# Tuning a nanobody against a Helicobacter plasmid stabilization protein

The target is a plasmid stabilization protein from an unclassified Helicobacter.

Target sequence: MQLLITDRFEYELSRILVFIAKNNPQNAIDFKNSLMIKLQNTISMPYACRISAKFNQENIREFIFKGYTIIYKITENIELLGIYRDNIWGS

Starting nanobody, numbered sequentially rather than by an antibody scheme: QWQLVESGGGLVQAGGSLRLSCTASGFTFRILLPGWYRQTAGNEREWVAFIDLDGDAVYADSVKGRFTISRDNAKNTVYLQMNSLKPEDTAVYYCATIILYGFGPISWGQGTPVTVSS

This is the structural model for those sequences.
Amino acid sequence: MQLLITDRFEYELSRILVFIAKNNPQNAIDFKNSLMIKLQNTISMPYACRISAKFNQENIREFIFKGYTIIYKITENIELLGIYRDNIWGS
Amino acid sequence: QWQLVESGGGLVQAGGSLRLSCTASGFTFRILLPGWYRQTAGNEREWVAFIDLDGDAVYADSVKGRFTISRDNAKNTVYLQMNSLKPEDTAVYYCATIILYGFGPISWGQGTPVTVSS
């Protein structure tokens, strides 16, 4: 089981990383590396995260990471669908 | 493993222009957060500009309005157009990027020297 990264996820992550790097580029590196660690752990237990209320499908899961919501789809692989700023109303 | 190669540095008089290029080598590489830093003798590297996949850029205050970062995704290349150069812009310029796949520090090129004479 591998990570598959969609164009949407890559775009959204790139914008987040540029925003973080504006303050300190090392923070962007740390964010990316910490996110990759979380994603590797998710591959080993893909159904452990909550079902995305937005899609309400057993194989579409989400988790919160440093205030961002990551949504992914489980097939033969883990497909990263998006990463966006989480709000108390938008989870 | 992929590499970053900077080019385009040199000697230019104040008020002149230079265009730096940074090419990533690799057949499946995607560039996240490509950008430029510069370093003067005895100082830490300072960031200059970053650009995302949409072409949205962020600049250090010292170069706003004079420098423009751009990217050509088909060529895996990032450019820094430096206009209205000042002697204070004299530095070794490094391109840098974060690679989405895998873990590792920010990747640096070897640098390209820029000298702006008065």

All structures and binding effects here are computational predictions, not measurements.

## Binder positions in CDR3, CDR2 and CDR1

The first mutant is Y101R, in CDR3. The starting design has no reliable pose, so Tyr101 has no assignable contacts. Y101R leaves the binder's predicted hold on the target about as it was. The pose remains uncertain, and the starting design stays the parent.

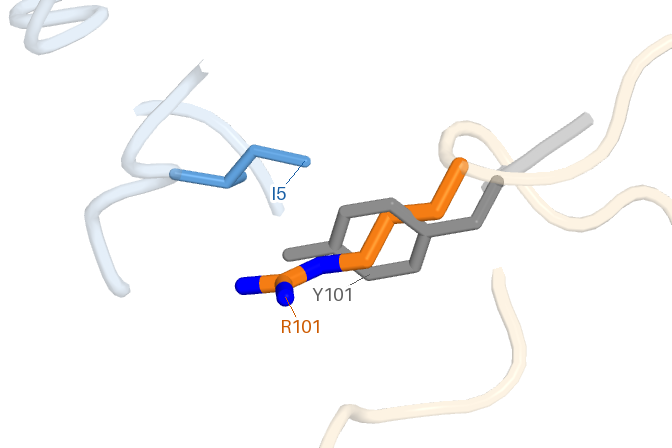
Y101R near target Ile5, with the old side chain gray, the new one orange and target residues blue. In every panel, a dashed line is a polar contact in that particular model; the text counts only contacts that most of the models share.

D54A replaces Asp54 in CDR2, whose contacts are likewise unknown. The D54A form is predicted to grip the target more tightly and becomes the parent. A defined pose emerges, with Ala54 against target Tyr11. A methyl group probably suits that aromatic surface better than a carboxylate, which is costly to strip of water.

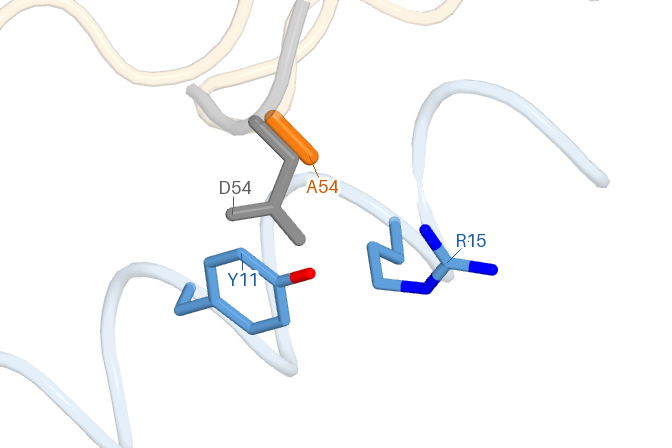
D54A with target Tyr11 and Arg15.

D52W changes nearby Asp52, which rests against Ser14, Arg15 and Val18 on a target helix. The substitution probably leaves the nanobody binding far less tightly, according to the prediction. The pose becomes unreliable, suggesting that an indole is too bulky for this spot.

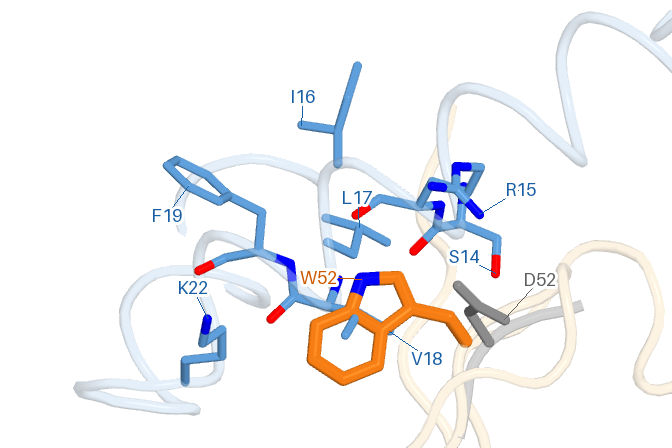
D52W laid onto the parent's pose, with target residues including Ser14, Arg15 and Val18.

L33Y alters Leu33 in CDR1, which touches target Leu17. The modelled interaction suffers. The mutant has no dependable placement, perhaps because a longer, polar-tipped ring cannot reproduce the fit between the two leucines.

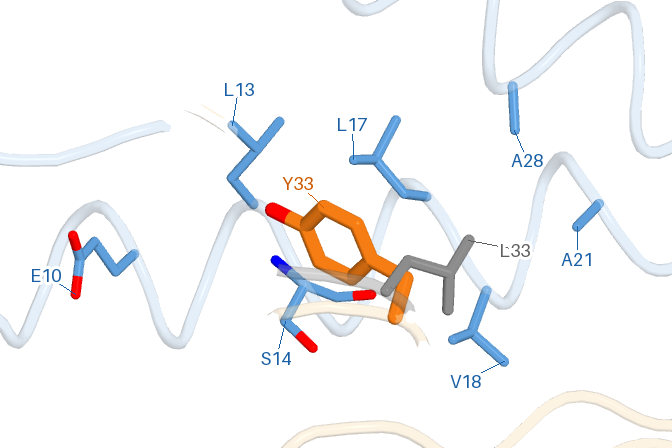
L33Y with target residues including Ser14, Leu17, Val18 and Ala21.

## CDR3 and the target helix around Lys32

G102D/I106S changes Gly102, whose backbone hydrogen bonds to target Lys32, and Ile106, which lies against target Ile29. Predicted binding goes down. Asp102 keeps the hydrogen bond, but Ser106 only grazes Ile29. Binder Phe103 also loses target Ile37, while binder Asp52 gains a salt bridge to target Arg15. Lost hydrophobic packing is a plausible cause, though neither substitution is tested alone.

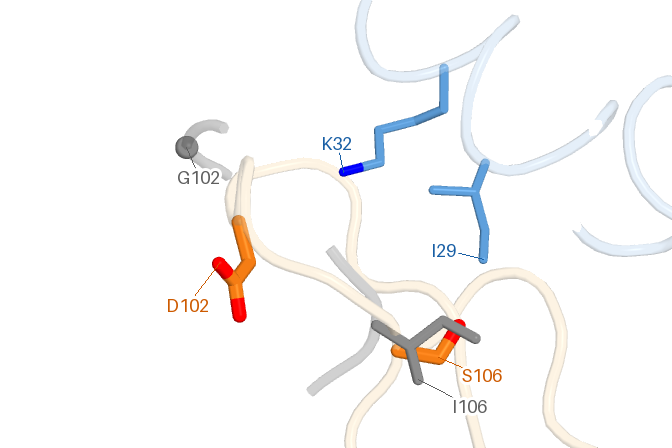
G102D/I106S with target Ile29 and Lys32.

G104E replaces Gly104, whose backbone hydrogen bonds to target Asn33. It leaves the computed hold looser than the parent's. No clear pose remains, so the loop may need glycine's small size or backbone freedom here.

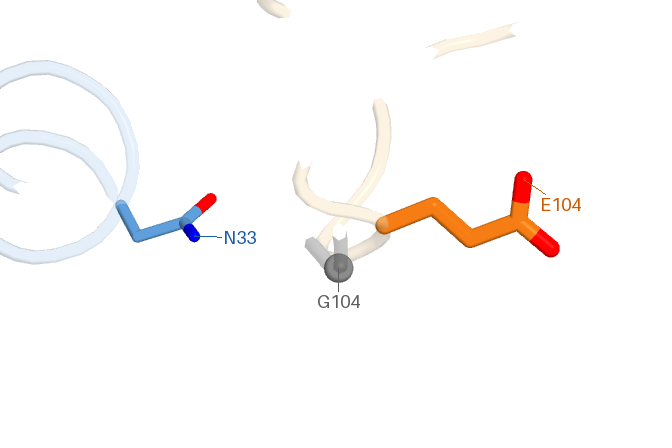
G104E with target Asn33.

I98R changes Ile98, which nestles against target Ala28, Ile29 and Lys32. This form is predicted to grip far less tightly. It no longer docks convincingly, likely because arginine brings a positive charge onto a largely nonpolar patch beside a lysine.

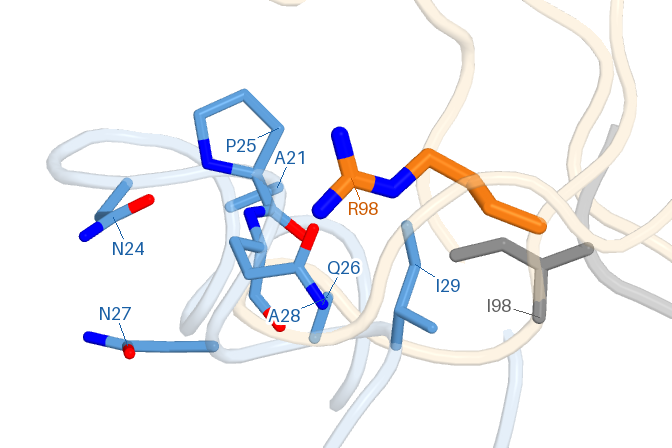
I98R laid onto the parent's pose, with target residues including Pro25, Ala28 and Ile29.

## The CDR1 and CDR3 contact surfaces

R30Y replaces Arg30 in CDR1, which forms salt bridges with target Asp7 and Glu10. The nanobody is expected to bind about as tightly, and the parent is kept. Tyr30 lies against target Ile5 and Glu10, while binder Leu32 loses its contact with Glu10. The new packing may roughly repay the lost charge pairing.

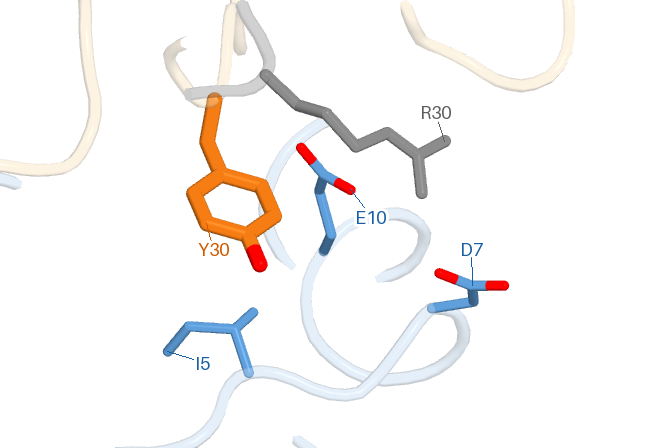
R30Y with target Ile5, Asp7 and Glu10.

P105Y alters Pro105 in CDR3, which only brushes target Ile29. The predicted interaction suffers. Tyr105 makes no more of that contact, and the interface shifts elsewhere. Binder Tyr37 replaces binder Trp47 against target Pro25, and binder Leu100 replaces binder Leu32 against target Glu10. Leu32 also loses its backbone hydrogen bond to target Ser14. Proline may therefore matter mainly for loop shape.

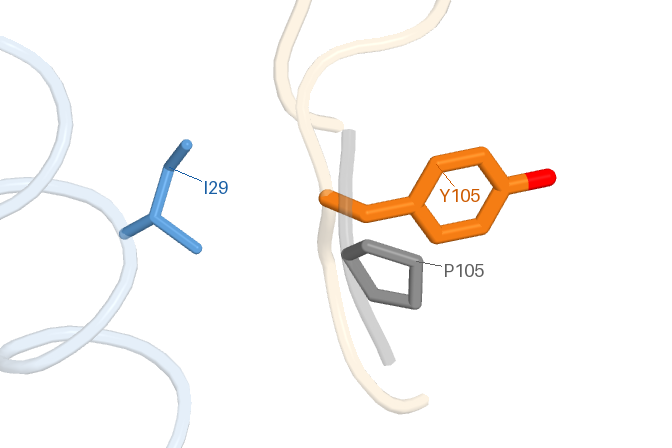
P105Y with target Ile29.

F103P removes the ring of Phe103, which sits on target Met36, Ile37 and Gln40. Computed binding stays about the same, and the substitution is not carried forward. Pro103 has no persistent contact, and the backbone hydrogen bonds from binder Gly102 and Gly104 disappear. Meanwhile, binder Ile98 reaches target Leu17 and binder Pro105 settles onto target Ile29, which may compensate.

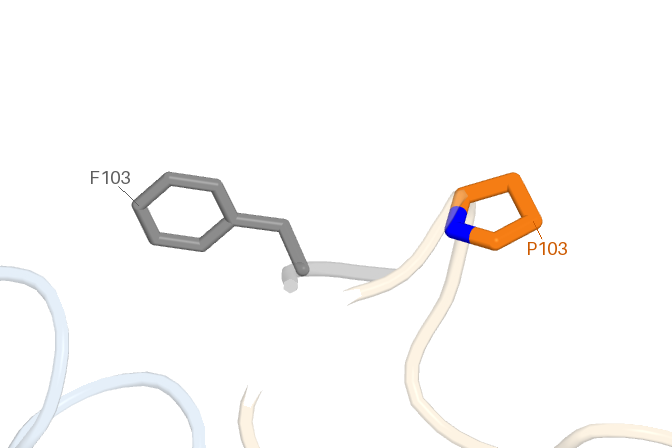
F103P, with the parent laid onto the mutant's pose and no target residue close enough to draw.

L33G strips away the Leu33 side chain that meets target Leu17. It leaves the predicted hold looser than the parent's. The pose becomes uncertain, as it does with tyrosine, which suggests that this position wants a medium-sized aliphatic side chain.

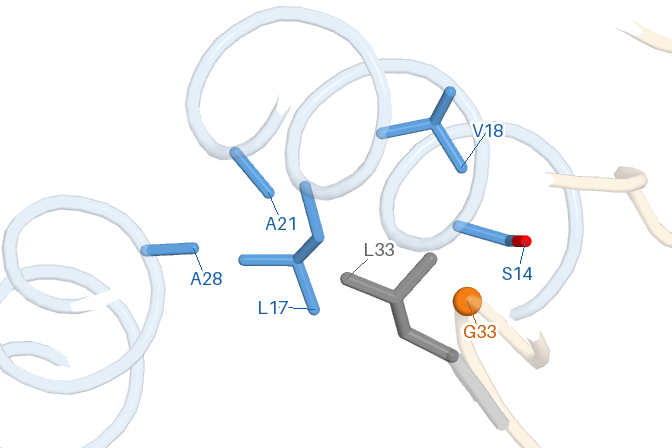
L33G with target residues including Leu17, Val18 and Ala21.

I31S/G102T changes Ile31 in CDR1, which has no consistent target contact, and Gly102, the backbone partner of target Lys32. This form is predicted to grip more tightly and becomes the parent. Ser31 also lacks a lasting contact, and Thr102 keeps the hydrogen bond.

Elsewhere, binder Leu33, Trp47 and Leu100 gain contacts with target Ala21, Lys22 and Lys32, respectively. Binder Leu32, Ile98 and Phe103 lose theirs with target Glu10, Ala28 and Gln40. The binder seems to reseat itself, but the gain cannot be assigned to either substitution.

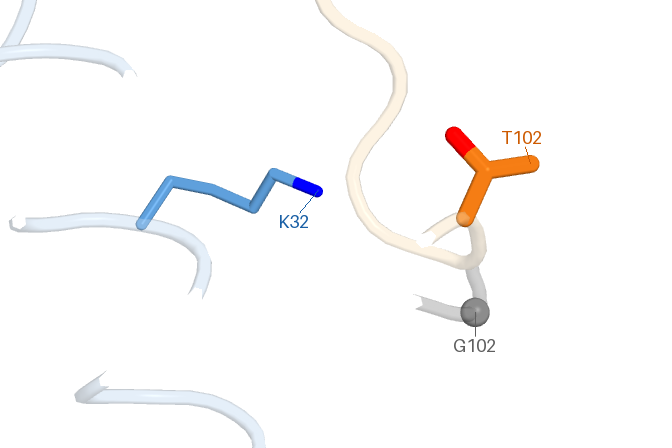
G102T with target Lys32.

## Along the CDR3 loop

I106M replaces Ile106, which leans on target Ile29. The nanobody is expected to bind more tightly, and this mutant becomes the parent. Met106 touches the same residue, so the contacts alone do not explain the gain. A flexible hydrophobic chain may fit Ile29 more closely, consistent with the poor contact made by serine earlier.

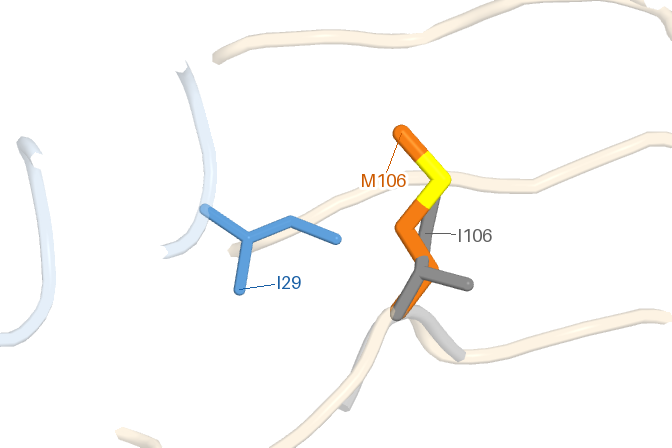
I106M with target Ile29.

Y101R now returns in a parent where Tyr101 lightly touches target Ile5. The modelled interaction suffers badly. Arg101 packs against Ile5 and forms a salt bridge with target Glu10, which binder Leu100 also reaches. However, binder Leu32 loses its hydrogen bond to target Ser14, and binder Phe50 and Leu100 lose target Val18 and Met36, respectively.

The new charge pair may pull the binder out of a better position. The same substitution probably looked neutral at first because there was no settled pose to disturb.

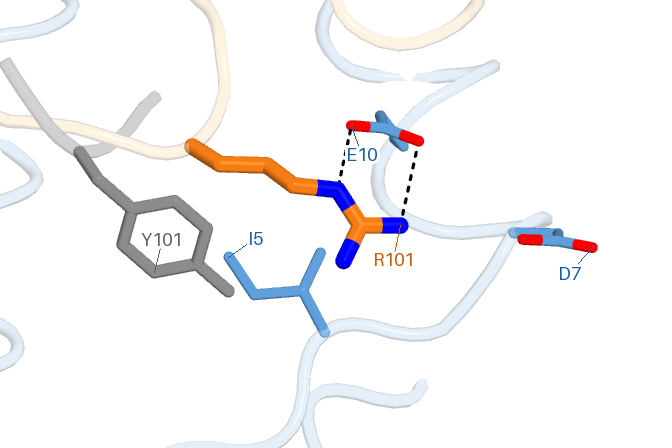
Y101R with target Ile5, Asp7 and Glu10.

I99P/F103I changes Ile99, whose backbone hydrogen bonds to target Lys32, and Phe103, now against target Asn33, Met36 and Ile37. Predicted binding goes down sharply. Both new residues keep those contacts, but binder Arg30 loses its salt bridge to target Asp7, and binder Leu32 loses target Leu13 and Ser14.

Binder Leu33 gains contact with target Ser14, and binder Tyr37 and Tyr101 gain hydrogen bonds to the target's Ala21 backbone and Glu10, respectively. These gains apparently cannot offset the disturbance to CDR1.

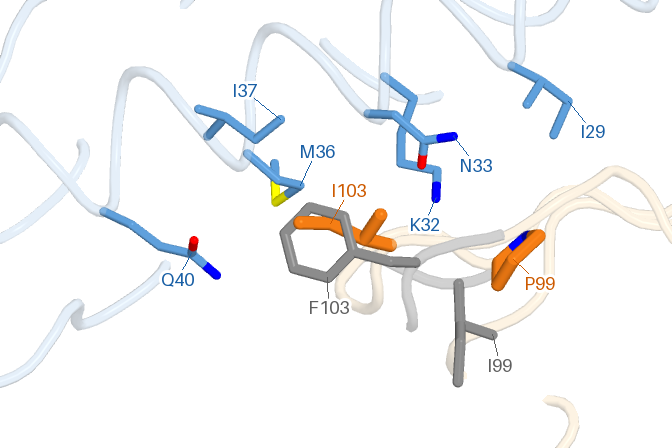
I99P/F103I with target residues including Lys32, Asn33, Met36 and Ile37.

I99P alone changes the same backbone partner of target Lys32 while keeping binder Phe103. It leaves the computed hold far looser than the parent's. The hydrogen bond survives and the same new contacts appear, but binder Leu32 loses target Leu13, Ser14 and Leu17. Proline is thus enough for a large predicted loss, possibly because it constrains CDR3 in a way that displaces CDR1.

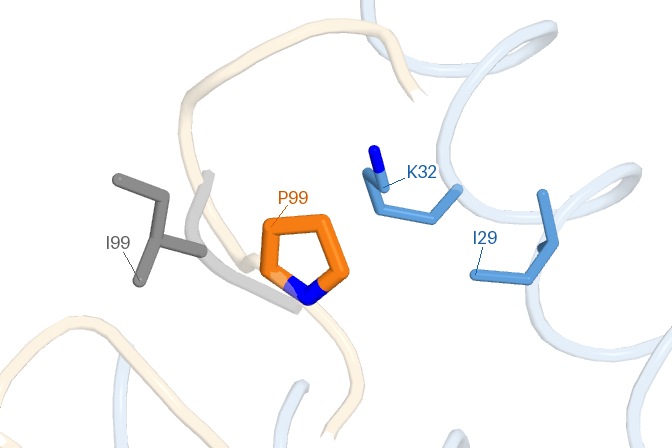
I99P with target Ile29 and Lys32.

## The whole interface

The best design carries I31S/D54A/G102T/I106M. It is predicted to bind far better than the start, with moderate confidence in its interface.

Final sequence: QWQLVESGGGLVQAGGSLRLSCTASGFTFRSLLPGWYRQTAGNEREWVAFIDLAGDAVYADSVKGRFTISRDNAKNTVYLQMNSLKPEDTAVYYCATIILYTFGPMSWGQGTPVTVSS

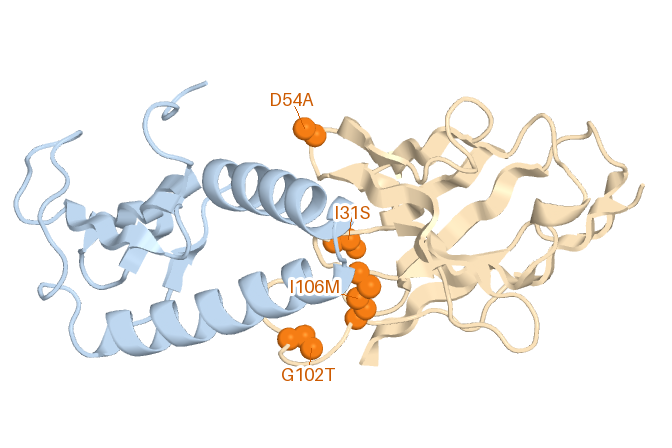
The final complex, with the target pale blue, the binder pale orange and side chains that differ from the start as orange spheres.

The predictions favor a mostly hydrophobic grip across two target helices. On the first, binder Leu32 and Leu33 cover target Leu13, Leu17, Val18 and Ala21, supported by binder Phe50. The backbone hydrogen bond from binder Leu32 to target Ser14 is worth preserving, since several mutants with weaker predicted binding lose it. Binder position 54 favors alanine over aspartate beside target Tyr11, while position 30 accepts arginine or tyrosine.

On the second helix, the predictions favor hydrophobic Ile98 and Met106 in the binder against target Ile29, with CDR3 backbone hydrogen bonds to target Lys32 and Asn33. Binder Ile99, Tyr101, Gly104 and Pro105 are best retained, position 103 is more forgiving, and Ser31 and Thr102 are supported only as a pair.

In the binder, the predictions argue against a bulky ring at 52, a large size change at 33, charge at 98 or 104, and proline at 99. They also disfavor a new salt bridge, like the one from Arg101, when it comes with the loss of established contacts elsewhere.